The binder covered a largely hydrophobic surface of a bacterial protein of the polyketide cyclase / dehydrase and lipid transport family, where a helix, neighbouring strands and a loop rich in aromatic residues came together. All structures and effects described here were predicted by a structural model and, though plausible, remain unverified.

Target sequence: MKIRTEIIINASKEKVWDILTDFGNYSSWNPFIIQSKGQAVVGNKLTNTMKNGDKDMTFKPTILKVESYRYFDWLGSLWFKGLFDGHHYFEIEEINPNQVKLNHGENFSGILSKMILNKIGDQTRENFVKMNMALKEKAEG

Starting binder, 76 residues: DELELDDDLSPEQKEAIREVYRFLKENREELLRGFRESEVVDEDEQTAYERLLDRVKNNPDEAKEFLKFLKLYDLR

The binder's first helix lay against target Ile111, Leu112 and Met115, and its second met the loop at Trp79 and Phe80. Its third ran from that loop to the strands around Asn52 and Met57. Every mutation was made in the binder, and each mutant was compared with the template, the best design up to that point.

## Mutant 1

F23W/L72F altered Phe23, which touched target Met115, and Leu72, which lay against target Asn52, Lys55 and Asp56. The mutations were predicted to strengthen binding, and the mutant became the template. Trp23 kept its partner, while Phe72 retained the backbone hydrogen bond to Asn52 and also reached target Met50, Lys51, Met57 and Phe59. The ring probably covered the strands more fully, although neither mutation was tested alone.

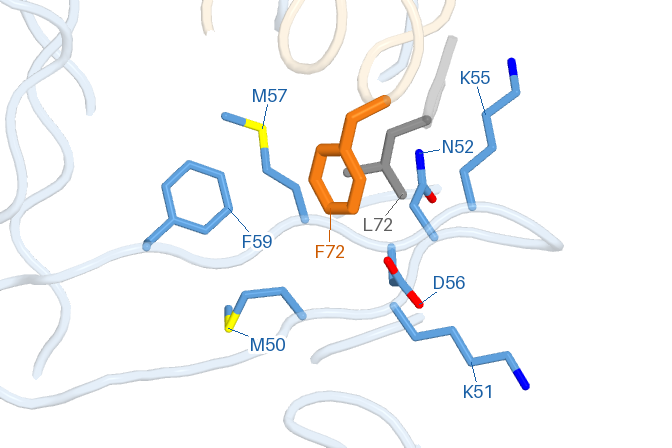
L72F among target Met50, Asn52, Met57 and Phe59, with the old side chain gray, the new one orange and target residues blue. In every panel, a dashed line is a polar contact in that particular model; only those that persist from model to model count as bonds in the text.

## Mutant 2

L52W/L75V replaced Leu52, in the second helix against target Trp79, Phe80 and Leu83, and Leu75, in the tail against target Met115, Ile116 and Lys119. The mutant showed reduced predicted binding. Trp52 traded Phe80 for Leu112, Val75 lost Met115, and binder Arg55 left Trp79 for Phe80. The bulky indole may have disturbed the fit around the loop.

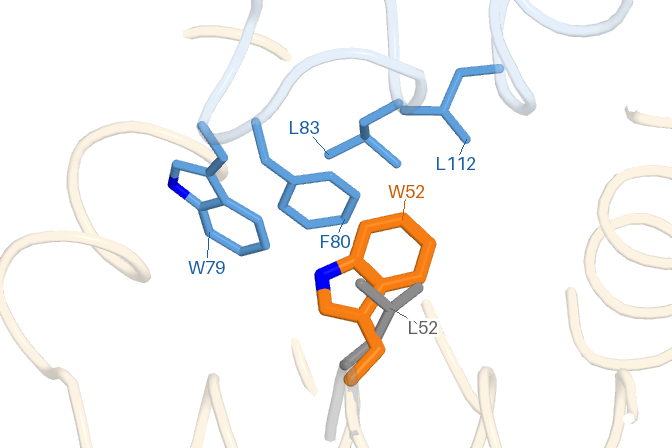
L52W beside target Trp79, Phe80, Leu83 and Leu112.

## Mutant 3

E30M/L52G/K71E changed Glu30, beside target Met115, the loop-facing Leu52, and Lys71, which formed a backbone hydrogen bond with target Lys55. The combination was a predicted loss for binding. Met30 added target Leu112 and Glu71 kept the hydrogen bond, but Gly52 only grazed Trp79, and binder Asp74 lost its salt bridge to Lys55. Removing leucine's hydrophobic surface was one plausible cause.

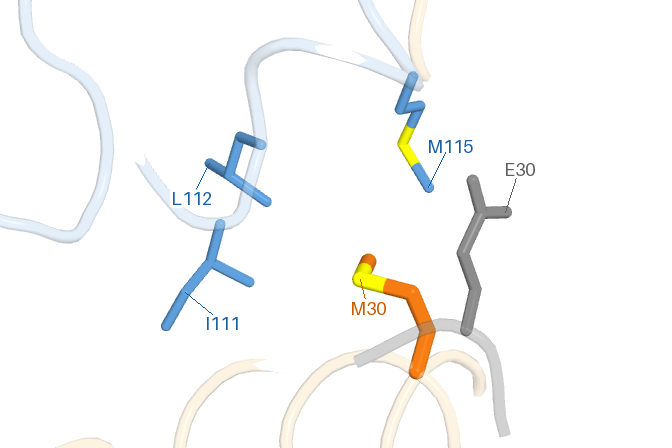
E30M near target Ile111, Leu112 and Met115.

## Mutant 4

L52I/L75Q again replaced the leucines facing the target's loop and helix. Modelled binding paralleled that of the template. Ile52 kept target Trp79 and Phe80, while Gln75 left its former partners and hydrogen-bonded to target Gln123. Isoleucine apparently preserved enough of leucine's size and character, and the new bond may have offset lost contacts, including the Asp74 salt bridge.

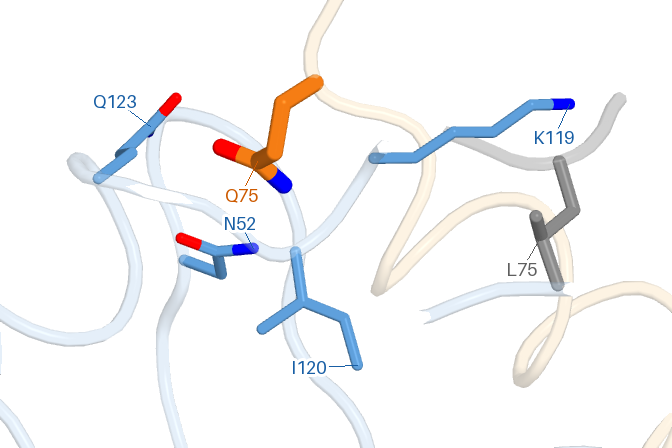
L75Q with target Lys119, Ile120 and Gln123, the old binder superposed on the new pose.

## Mutant 5

L31M/E65A changed Leu31, only marginally in contact with target Ile111 and Leu112, and Glu65, which rested on target Leu78. In the model, the mutant looked like a worse binder than the template. Met31 engaged both helix residues, but Ala65 lost Leu78 and merely brushed Met57. Glutamate's methylene groups can cover hydrophobic surface, and their removal may have outweighed the added contacts.

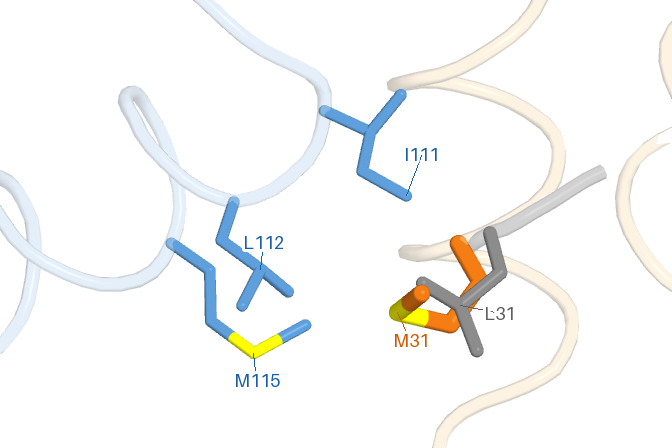
L31M beside target Ile111, Leu112 and Met115.

## Mutant 6

E30V/F69R replaced Glu30, next to target Met115, and Phe69, which sat among target Met57, Leu78, Phe84, Leu112 and Ile116. Binding was predicted to stay about the same. Val30 kept Met115, and Arg69 touched target Met57, Phe59 and Leu78. Arginine's aliphatic stem perhaps stood in partly for the ring, though the contacts did not explain why losing the other partners cost so little.

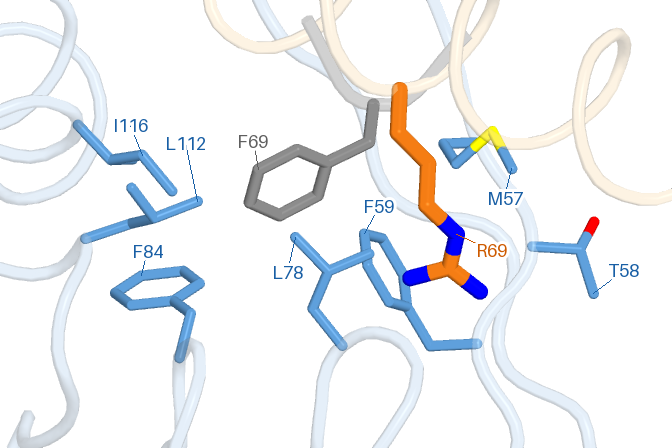
F69R with target Met57, Phe59, Leu78, Phe84, Leu112 and Ile116.

## Mutant 7

L52W/V56L enlarged Leu52 and Val56, both of which touched target Trp79. The mutant showed weaker computed binding. Neither new side chain held Trp79, and binder Arg55 lost it too, although Trp52 kept target Phe80 and Leu83. As in mutant 2, extra bulk seemed to unsettle the second helix's fit to the loop.

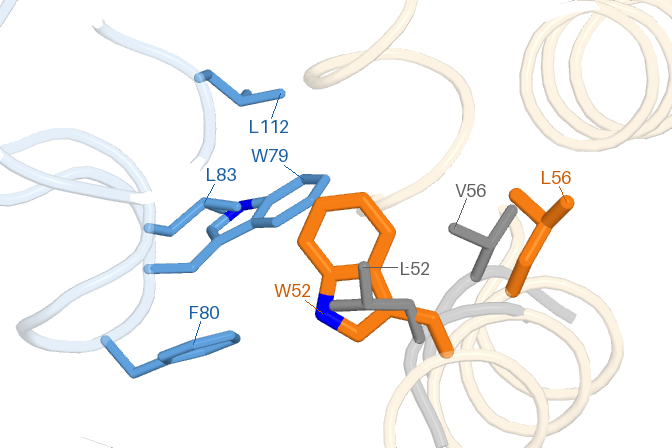
L52W/V56L near target Trp79, Phe80, Leu83 and Leu112.

## Mutant 8

E65P/L75F changed Glu65, against target Leu78, and Leu75, against target Met115, Ile116 and Lys119. The pair was a loss for predicted binding. Phe75 kept the same partners, whereas Pro65 gave up Leu78. Proline lacks a backbone amide hydrogen and may also have strained the third helix.

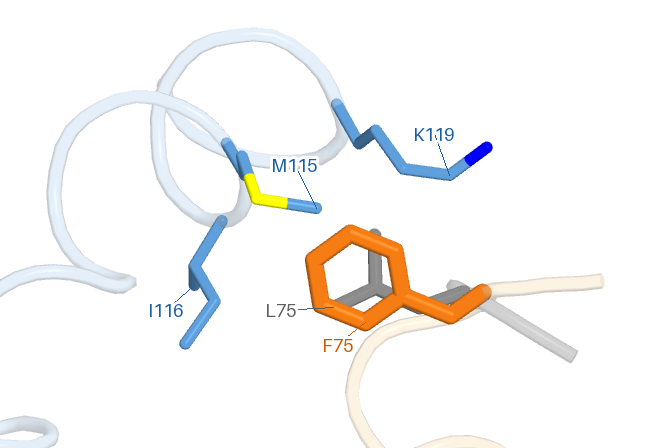
L75F beside target Met115, Ile116 and Lys119.

## Mutant 9

F66W/L75I altered Phe66, which contacted target Leu78, Trp79 and Leu112, together with Leu75 on the target's helix. Predicted binding fell short of the template's. Trp66 exchanged Leu78 for Leu83, and Ile75 exchanged Met115 for Ile120. Binder Phe69 and Tyr73 also lost hydrophobic contacts, suggesting that the larger ring had shifted the third helix.

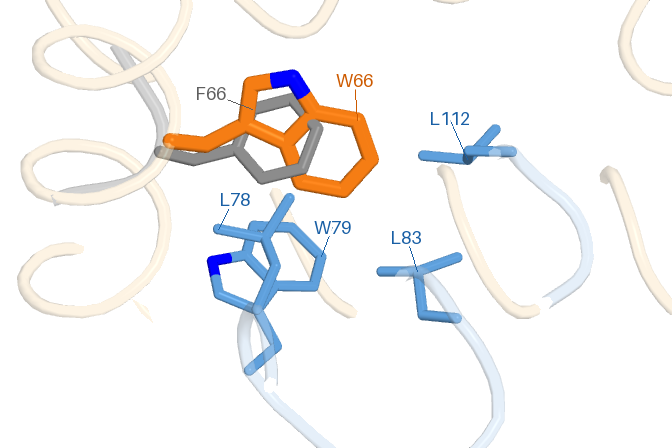
F66W among target Leu78, Trp79, Leu83 and Leu112.

## Mutant 10

V40A/E62K changed Val40, in a binder loop touching target Gly82, and Glu62, which lay against target Trp79. The mutant looked neither better nor worse in the model. Ala40 made no lasting contact, Lys62 kept Trp79, and binder Glu37 gained a salt bridge to target Lys114. The sign of the charge at position 62 appeared to matter little.

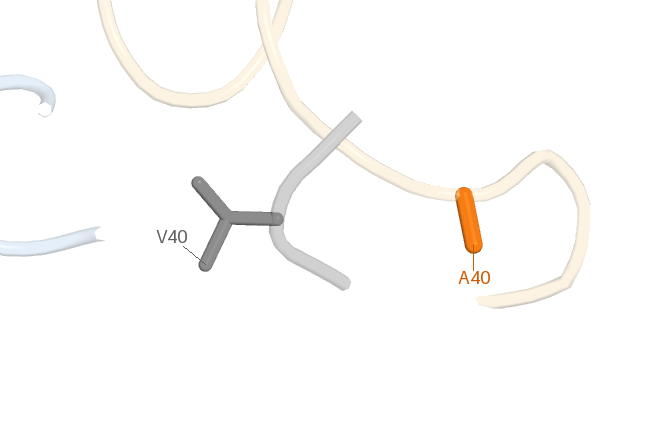
V40A, with the old binder superposed on the new pose and no target residue near enough to draw.

## Mutant 11

F35M/Y73N removed the rings of Phe35, on target Ile111, and Tyr73, on target Phe84, Ile116 and Ile120. Binding was expected to remain essentially unchanged. Met35 kept Ile111, and Asn73 retained only Ile120. Neither ring seemed essential, although new contacts from binder Leu31 and Val41 to the target's helix may have compensated.

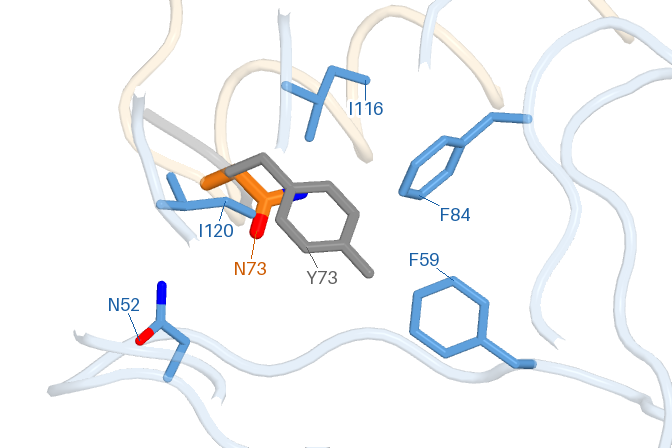
Y73N near target Asn52, Phe84, Ile116 and Ile120.

## Mutant 12

F72Y/Y73W enlarged Phe72, on the target's strands, and Tyr73, on target Phe84, Ile116 and Ile120. The mutant showed much the same modelled binding. Tyr72 kept all its partners except Lys55, and Trp73 extended to target Phe108 and Thr124. Additional aromatic surface here apparently offered no net benefit.

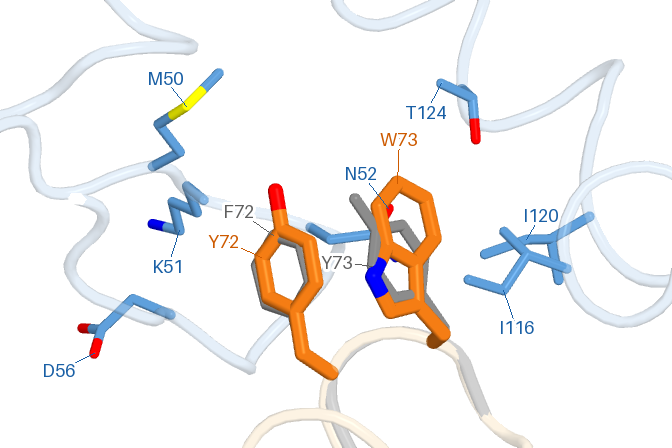
F72Y/Y73W with target Met50, Asn52, Asp56, Ile116, Ile120 and Thr124.

## Mutant 13

I17V/E62G/F66V shortened Ile17, which had no lasting target contact, Glu62, on target Trp79, and Phe66, on target Leu78, Trp79 and Leu112. The combination was a large predicted gain for binding and became the template. Val17 stayed off the interface, Gly62 only grazed Trp79, and Val66 kept Leu78 and Trp79. Binder Glu65 now hydrogen-bonded to the Trp79 backbone, and Glu37 formed a salt bridge with target Lys114. Smaller side chains may have let the loop settle against the third helix, but no single mutation could be credited.

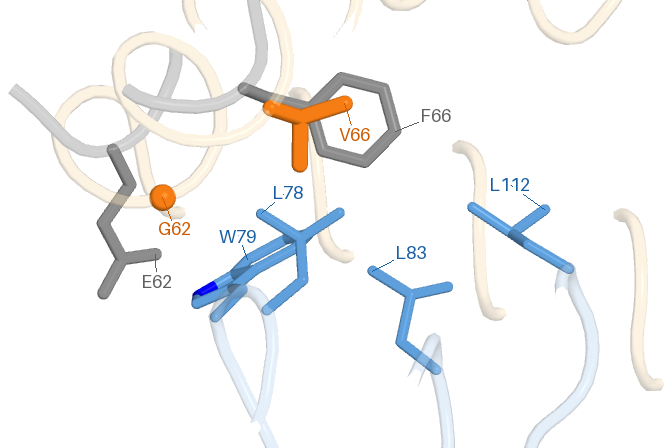
E62G/F66V beside target Leu78, Trp79, Leu83 and Leu112.

## Mutant 14

F35W/N59W introduced tryptophans at Phe35, on target Ile111, and at Asn59, a binder loop residue touching target Trp79. Predicted binding fell far below the template's. Both kept their partners without gaining others, and binder Trp23 lost target Ile116. The contacts did not account for so large a drop.

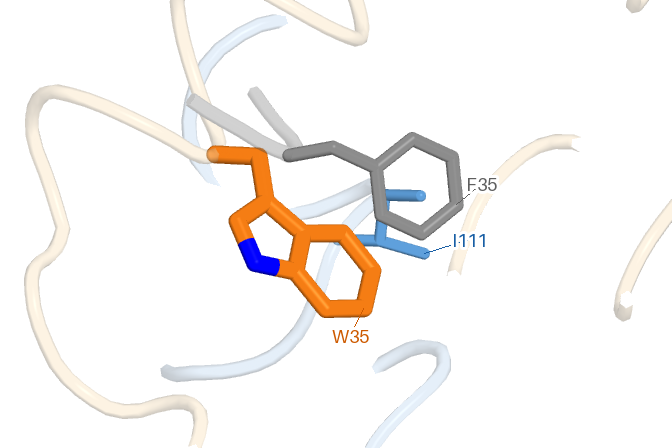
F35W beside target Ile111.

## Mutant 15

R55A/E65S/F72D replaced Arg55, on target Trp79 and Phe80, Glu65, on target Leu78 and Trp79, and Phe72, on the target's strands. Computationally, the mutant looked like a far worse binder. No reliable bound arrangement emerged, so contacts could not be assigned. Stripping side chains from both loop and strands, while placing a carboxylate near target Asp56, probably removed too much support.

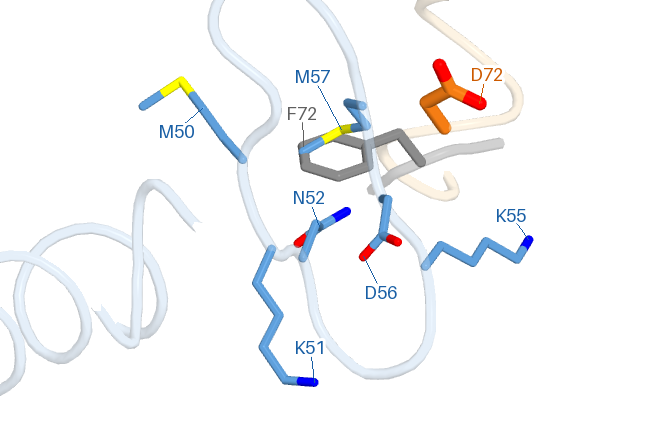
F72D with target Met50, Asn52, Lys55, Asp56 and Met57.

## Mutant 16

L52E/F69Y changed Leu52, now touching target Leu83, and Phe69, among target Met57, Phe59, Leu78, Phe84 and Ile116. The mutations were predicted to weaken binding severely, and the binder again could not be placed reliably. A charge against the hydrophobic loop was a likely cause. The tyrosine hydroxyl might have contributed, although the earlier template had tolerated arginine at position 69.

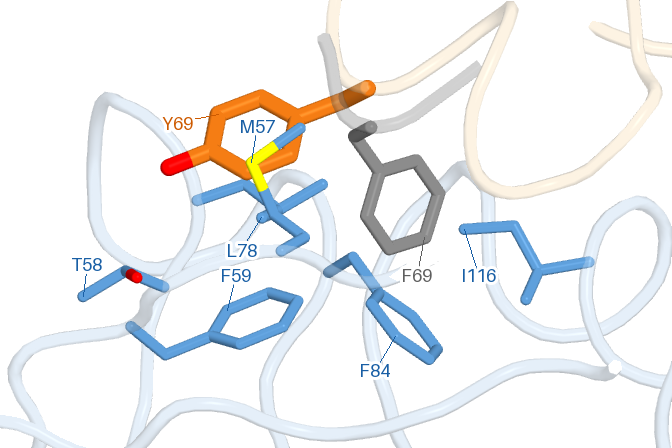
F69Y among target Met57, Phe59, Leu78, Phe84 and Ile116.

## Mutant 17

L31V/Y73N shortened Leu31, now on target Met115, and Tyr73, which by then touched only target Ile120. The mutant showed improved predicted binding and became the template. Val31 brushed target Leu112 and Met115, and Asn73 kept Ile120. No added contact explained the gain. Y73N had also appeared in the neutral mutant 11, but the different template and accompanying mutation left its contribution unresolved.

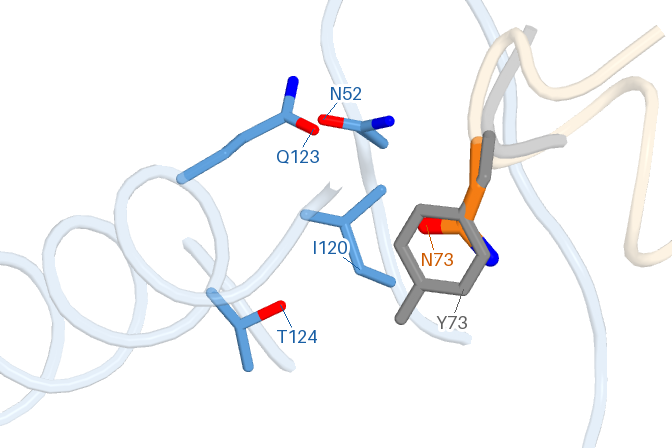
Y73N near target Asn52, Ile120, Gln123 and Thr124.

## Mutant 18

E30D/S38N altered Glu30, on target Met115, and Ser38, a binder loop residue at the fringe of target Ile111. The pair was binding-neutral in the prediction. Asp30 kept Met115 and Asn38 engaged Ile111 more fully, suggesting that these positions tolerated modest changes.

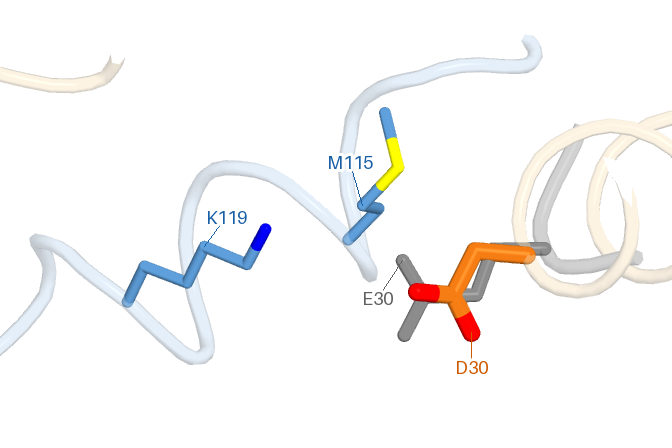
E30D beside target Met115 and Lys119.

## Final design and target preferences

Mutant 17 was the best design overall, carrying I17V/F23W/L31V/E62G/F66V/L72F/Y73N, and was predicted to bind far better than the starting binder.

Final sequence: DELELDDDLSPEQKEAVREVYRWLKENREEVLRGFRESEVVDEDEQTAYERLLDRVKNNPDGAKEVLKFLKFNDLR

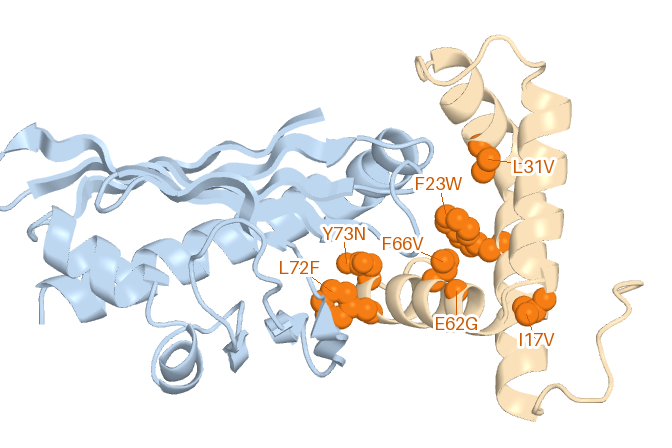
The final complex, with the target pale blue, the binder pale orange and side chains differing from the start shown as orange spheres.

The predictions favored an aromatic residue at binder position 72, spread across the target's strands, with Phe69 in the hydrophobic patch around target Met57, Leu78 and Phe84. At the target's Trp79 loop, they favored leucine or isoleucine at binder position 52, retention of Arg55, Val56 and Glu65, and the compact combination of Gly62 and Val66. Binder Trp23, Phe35 and Leu75 covered the target's helix, while Asp74 paired with target Lys55. Binder positions 30 and 73 accepted varied side chains.

With the caveat that mutations were always tested in combination, the predictions argued against tryptophan near the target's loop at binder positions 52, 59 and 66, or at position 35. They also disfavored glycine or glutamate at 52, aspartate at 72, and shortening Glu65. This surface appeared to prefer broad aromatic coverage on its strands and modestly sized side chains around its loop.